# Editing a minibinder against a ParB/Sulfiredoxin domain-containing protein

The target was a ParB/Sulfiredoxin domain-containing protein from Planctomycetia.

Target sequence: MDDWTEGEIRAIAVAMIGERYRRYRLPDAAAEAAMVGSMARYGQIAPLAVCLRQEGPEVLDGFKRLAAAKTLPAVTVLQARLVVADEPTAKAIILGLNGIGARMKELEEAWIVHALVREDGLSQHQVAELLGRHKSWVCRRLALLERLSEECARICGWGCCRRRWPGS

Starting binder: NPKRTPEQYEEDKRTLKILHKQIAIYKEMYDEAKADGDKERAEIAGDKLFELLLNKVLTEMDMEQ

In silico complex, binder last:
């Protein structure tokens, strides 16, 4: 424990891993059930993210994996990556992951806006009128796609994005 | 509500700092899975990495308003 450095992965007993921050998450029984099946079949595929507190490691990411491990008697150890975070930073990490659904909805809107322009030949102004939105709403969706594609190319050469990008 | 308060801007700065840490973690996991030839691990890590990149871009765009 004393020499666990940030970013290092270690095997931690499931019983030692705290759930201090679970109360900030909405339940998702279907996703938890799917994780139990995945873990039973393939084991732990991705390490948890944990931070250290006085009483031990606390999960910041991987709550479904931890919940699945607790229902699987054969799974007594999980791999965890250390993240150094004070209390505000830990909560912000949890919130950033928890907010992804709204972010995915905005991405879906952006794909539709892009299709209206490219496939249907509408101007941004015409799209705004059609959808009953301000022109800035349309402009933002188009800018999102441009910037996201630049990030995908830069970070993973599109390898991490191809499955989620329509018409790629 | 066109302009952001100083508190909103500071919150977004904290969010970006955290996202950079998370992206580094999942990028490493993605690269390790690819190097191992483990397609399923690469897809899982890659999907999370994509979600983090989306969140980063949108946060940056929010800060520019």
């Amino acid at each position: 424990m004393d020499d666990w450095t940030e970013g290092e992965i270690r095997a931690i007993a499931v019983a030692m891993i705290g759930e201090r921050y679970r109360r900030y998450r909405l339940p998702d029984a279907a996703a938890e059930a799917a994780m139990v099946g995945s873990m039973a079949r393939y084991g732990q595929i991705a390490p948890l993210a944990v931070c250290l507190r006085q009483e031990g490691p606390e999960v910041l990411d991987g709550f479904k994996r931890l919940a699945a491990a607790k229902t699987l008697p054969a799974v007594t150890v999980l791999q965890a990556r250390l993240v150094v975070a004070d209390e505000p930073t830990a909560k912000a990490i949890i919130l950033g992951l928890n907010g992804i659904g709204a972010r995915m909805k905005e991405l879906e809107e952006a794909w539709i806006v892009h299709a209206l322009v490219r496939e249907d030949g509408l101007s941004q102004h015409q799209v705004a009128e059609l959808l009953g939105r301000h022109k800035s709403w349309v402009c933002r969706r188009l800018a999102l796609l441009e910037r996201l594609s630049e990030e995908c190319a830069r970070i993973c050469g599109w390898g991490c994005c191809r499955r989620r990008w329509p018409g790629s | 509500n066109p302009k952001r308060t100083p508190e909103q801007y500071e919150e977004d700065k904290r969010t970006l700092k955290i996202l950079h840490k998370q992206i580094a973690i999942y990028k490493e996991m993605y690269d390790e899975a690819k190097a191992d030839g483990d397609k399923e691990r690469a897809e899982i890590a890659g999907d999370k990495l994509f979600e983090l990149l989306l969140n980063k871009v949108l946060t940056e765009m929010d800060m520019e308003q």

All structures and outcomes described here were computed, not measured.

## Thr15 to Ile and Lys21 to Glu

In the binder's first helix, neither Thr15 nor Lys21 touched the target steadily. Changing them to Ile and Glu enhanced predicted binding, and this variant became the baseline for further edits. Ile15 lay against target Ala92 and Gly96, while Glu21 formed a salt bridge with target Arg81. Either the nonpolar contact or the charge pair could have helped.

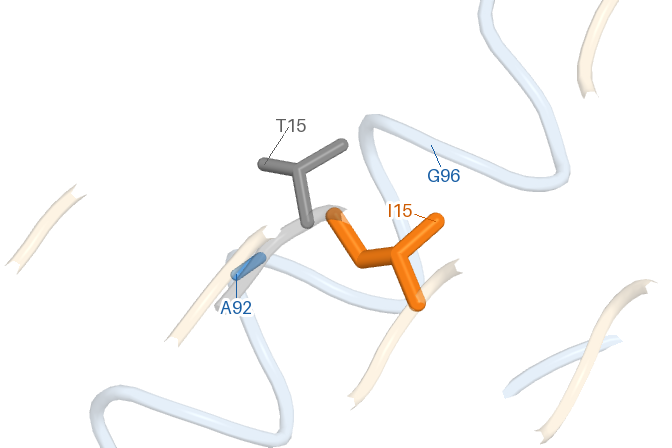
Thr15 to Ile beside target Ala92 and Gly96, with the old side chain gray, the new one orange and target residues blue. Dashes in these pictures mark polar contacts in a single prediction; the text goes by what most predictions agree on, which may be fewer bonds.

## Ile15 to Leu and Asp47 to Glu

Ile15 touched target Ala92 and Gly96; Asp47, in the second helix, paired with target Arg163. In the Leu15/Glu47 variant, the modelled interaction was preserved, and the baseline stayed. Leu15 met target Gly96 and Leu97. Glu47 lost the salt bridge, but binder Glu43 took it over, perhaps compensating.

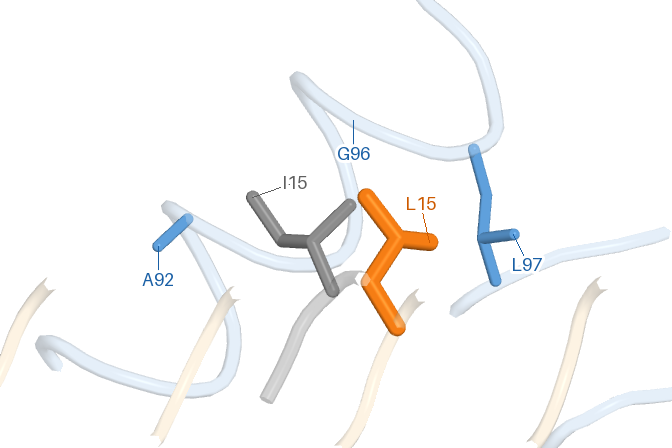
Ile15 to Leu beside target Ala92, Gly96 and Leu97.

## Gln22 to Arg and Met61 to Gln

Gln22 grazed target Asp61 and Arg81; Met61, late in the second helix, rested among target Arg140, Ala143, Leu144 and Arg147. Following both edits, the complex was predicted to be less stable. Arg22 found no steady partner, and Gln61 hydrogen-bonded to the Arg140 backbone but left Ala143 and Arg147. Lost nonpolar packing was a plausible cause.

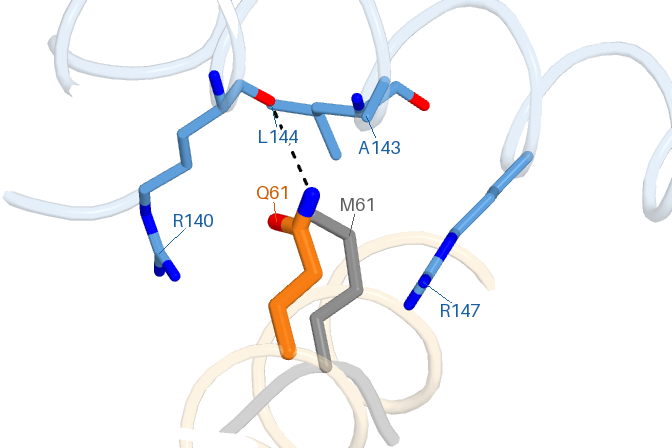
Met61 to Gln among target Arg140, Ala143, Leu144 and Arg147.

## Lys17 to Pro and Glu40 to Leu

Lys17 brushed target Glu6, while Glu40, in the second helix, paired with target Arg41 and hydrogen-bonded to target Tyr42. The edits had no net effect on predicted binding and were not kept. Neither new residue held a steady contact, suggesting that the old contacts were dispensable.

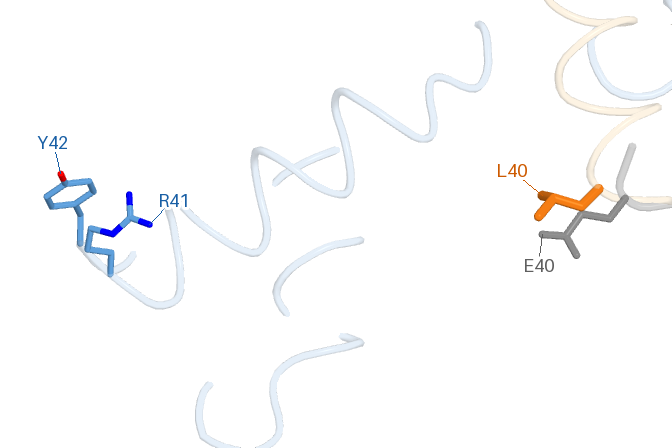
Glu40 to Leu beside target Arg41 and Tyr42.

## Asp62 to Lys

Asp62, near the binder's C-terminus, formed salt bridges with target Arg103 and Arg140. In the Lys62 variant, the computed interaction was weakened. The bridges vanished and the binder shifted on the target. This lone edit suggested that the positively charged site needed an acidic partner.

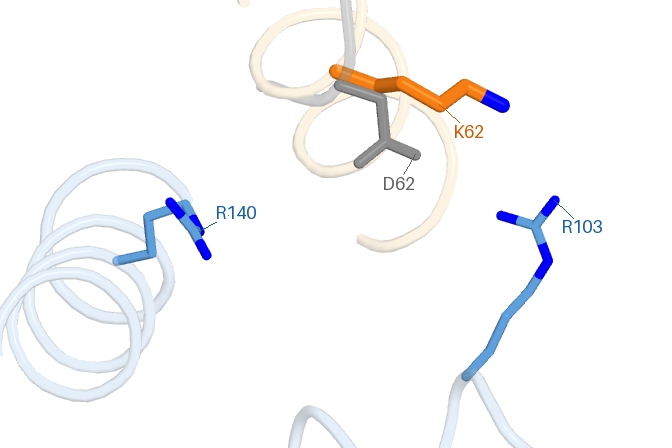
Asp62 to Lys beside target Arg103 and Arg140.

## Arg14 to Ser and Glu21 to Lys

Arg14 touched target Thr89, and Glu21 paired with target Arg81. Following these first-helix edits, the modelled complex was about equally stable, so the baseline stood. Ser14 had no steady contact, but Lys21 paired with target Glu6. One salt bridge may have replaced the other.

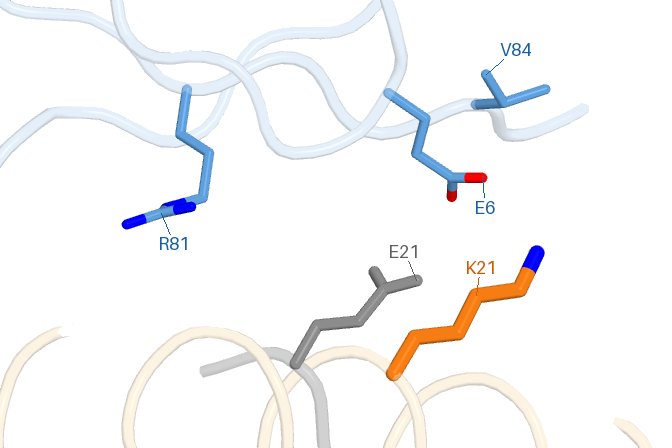
Glu21 to Lys near target Glu6, Arg81 and Val84.

## Glu21 to Arg and Phe50 to Tyr

Glu21 paired with target Arg81; Phe50, midway along the second helix, sat among target Leu107, Leu148, Cys152, Cys161, Arg164 and Trp165. The edits impaired predicted binding. Arg21 paired with target Glu6, and Tyr50 kept the ring's contacts, adding a hydrogen bond to the Arg164 backbone. Because Lys21 had been tolerated, burying a hydroxyl in this largely nonpolar pocket seemed the likelier cost, though it was not tested alone.

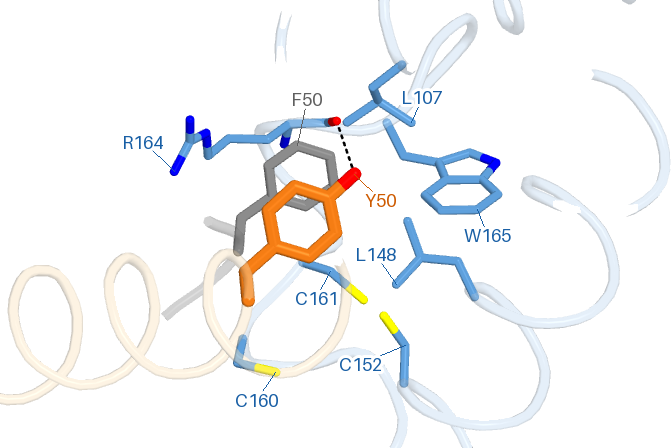
Phe50 to Tyr among target Leu107, Leu148, Cys152, Arg164 and Trp165.

## Ile15 to Leu and Leu19 to Val

Ile15 met target Ala92 and Gly96, and Leu19 leaned on target Leu97. In the Leu15/Val19 variant, the predicted interaction was preserved; neither edit was retained. Leu15 still touched Gly96, while Val19 scarcely reached Leu97. This patch apparently accepted several nonpolar shapes.

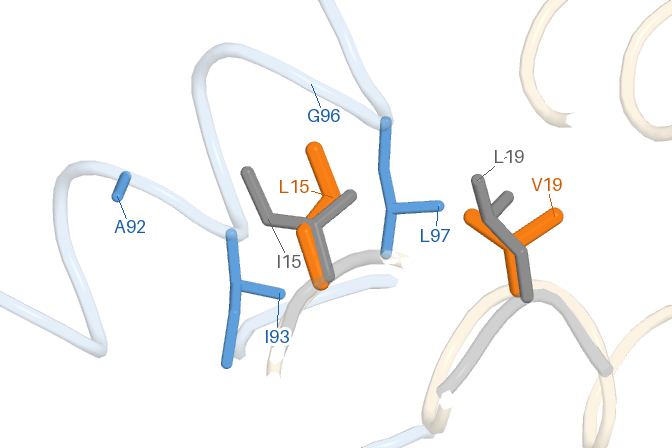
Ile15 to Leu and Leu19 to Val beside target Ala92, Ile93, Gly96 and Leu97.

## Glu43 to Leu

Glu43, in the second helix, lay against target Arg163. Following its replacement with Leu, the computed complex was about as stable, leaving the baseline unchanged. Leu43 kept that contact, which apparently did not require a negative charge.

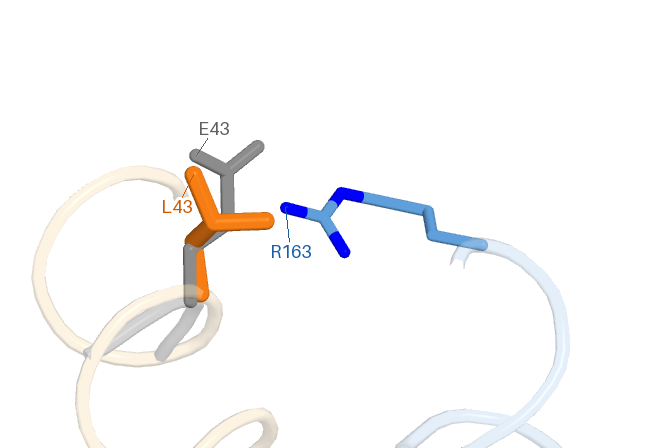
Glu43 to Leu beside target Arg163.

## Gly46 to Ala

Gly46, in the second helix, only skimmed target Cys160. Changing it to Ala enhanced predicted binding and set a new baseline. Ala46 settled against Cys160. The added methyl group probably filled a small gap, and alanine's greater preference for helices may also have helped.

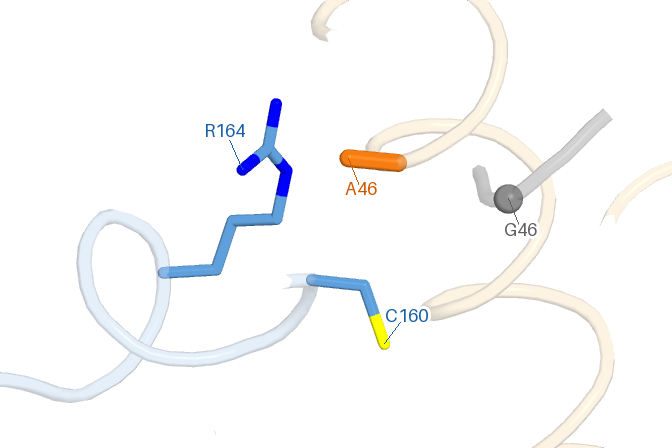
Gly46 to Ala beside target Cys160 and Arg164.

## Arg41 to Trp

The binder's Arg41, early in the second helix, rested on target Tyr42. In the Trp41 variant, the modelled interaction was weakened. The ring spread across target Gly37, Ser38, Arg41 and Tyr42, while binder Glu40 and Glu43 lost salt bridges and binder Asp38 gained one. Broader contact apparently did not make up for removing the arginine.

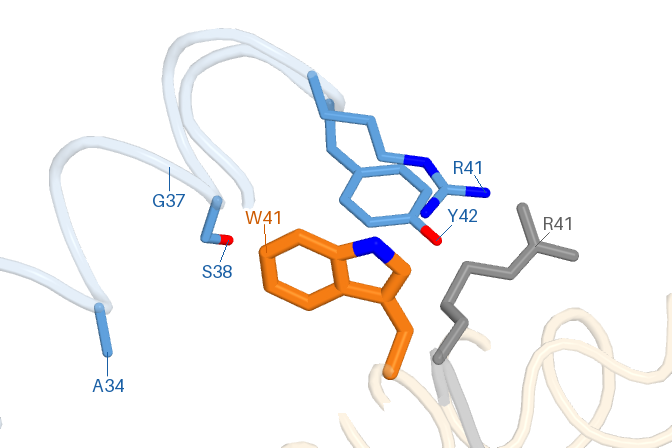
Binder Arg41 to Trp beside target Gly37, Ser38, Arg41 and Tyr42.

## Arg14 to Tyr and Met61 to Arg

Arg14 now paired with target Glu6 and hydrogen-bonded to the target's Val84 backbone; Met61 touched target Arg140, Ala143, Leu144 and Arg147. Following both edits, the predicted complex was far less stable. Tyr14 hydrogen-bonded to Glu6 and Val84 and touched target Val83, Thr89 and Ile93. Arg61 paired with target Glu106 but lost methionine's packing and brought positive charge near Arg140. That probably hurt, although Tyr14 could have contributed.

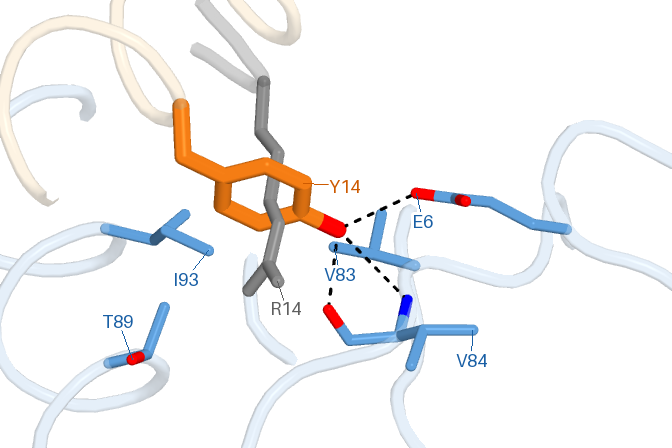
Arg14 to Tyr among target Glu6, Val83, Val84, Thr89 and Ile93.

## Arg41 to Met and Asn55 to Gln

Binder Arg41 touched target Tyr42, and Asn55 hydrogen-bonded to target Arg103 and the Gly96 backbone. These second-helix edits impaired predicted binding. Met41 stayed on Tyr42, while Gln55 turned to target Ile100 and the Leu97 backbone. The longer amide may have fitted less well, but its effect could not be separated from losing arginine.

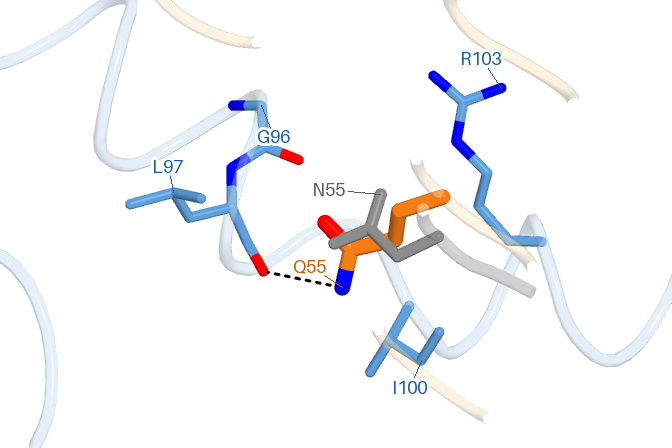
Asn55 to Gln among target Gly96, Leu97, Ile100 and Arg103.

## Arg41 to His

Binder Arg41, lying against target Tyr42, was changed to His. In this variant, the computed interaction was weakened. His41 still touched Tyr42, so the contacts did not explain the result. Every replacement tried here removed arginine's dependable positive charge, a possible common cause.

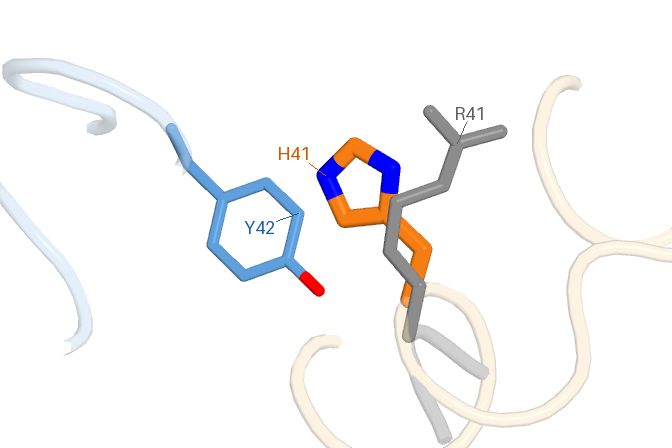
Binder Arg41 to His beside target Tyr42.

## Ile18 to Glu and Val57 to Leu

Ile18, in the first helix, touched target Arg81 and Leu97; Val57, in the second, met target Leu144, Arg147, Leu148 and Glu151. Following both edits, the modelled complex was far less stable. Glu18 had no steady contact, and Leu57 retained only Arg147 and Leu148. Charge at a nonpolar contact, a poorly fitting larger side chain, or both could have been responsible.

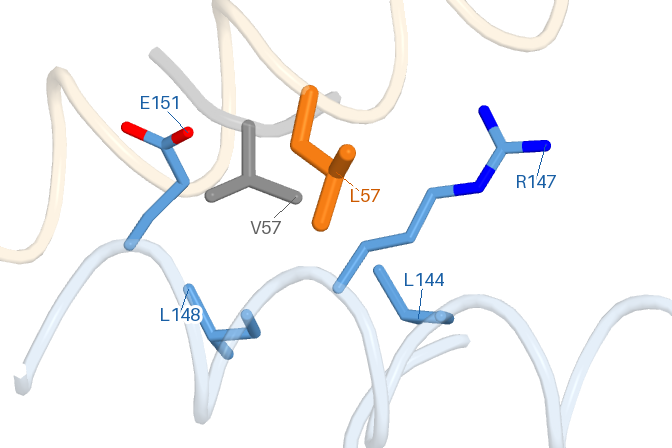
Val57 to Leu among target Leu144, Arg147, Leu148 and Glu151.

## Glu43 to Asp and Leu58 to Ala

Glu43 now paired with target Arg164, and Leu58 touched target Arg103, Glu106 and Leu144. Shortening both enhanced predicted binding, and both edits were kept. Asp43 formed a salt bridge with target Arg163, as did binder Asp47, while Ala58 touched only Arg103. Better charge pairing or reduced crowding may have helped; neither edit was tried alone.

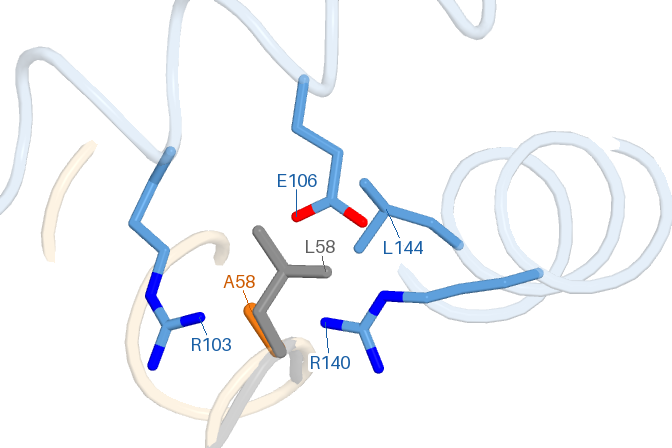
Leu58 to Ala among target Arg103, Glu106, Arg140 and Leu144.

## The final design

The last variant was the best overall, with far better predicted binding than the start and a confidently modelled interface. It carried Thr15 to Ile, Lys21 to Glu, Glu43 to Asp, Gly46 to Ala and Leu58 to Ala.

Final binder: NPKRTPEQYEEDKRILKILHEQIAIYKEMYDEAKADGDKERADIAADKLFELLLNKVATEMDMEQ

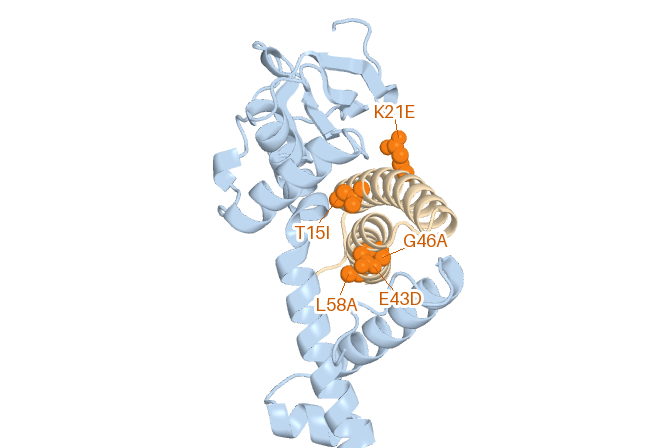
The final complex, with the target pale blue, the binder pale orange and side chains differing from the start as orange spheres.

## What the target wanted

The predictions favored a nonpolar core on the binder's second helix: Phe50 in the pocket around target Leu107 and Trp165, Ala46 against target Cys160, and Val57 and Met61 beside target Arg147. Binder Leu53 and Leu54 also lined this core but were never edited. On the first helix, nonpolar residues at 15, 18 and 19 covered target Gly96 and Leu97.

Around the core, the predictions favored acids facing target arginines, most clearly Asp62 beside Arg103 and Arg140. The best design also placed Asp43 and Asp47 by target Arg163, and Asn55 and a small Ala58 by target Arg103. Charge at binder positions 21, 40 and 43 appeared more flexible.

The clearest things to avoid were reversing the charge at binder position 62 and replacing binder Arg41. Paired edits also argued, less directly, against a polar or charged residue at 61, a hydroxyl at 50, an acid at 18 and longer side chains at 55 and 57.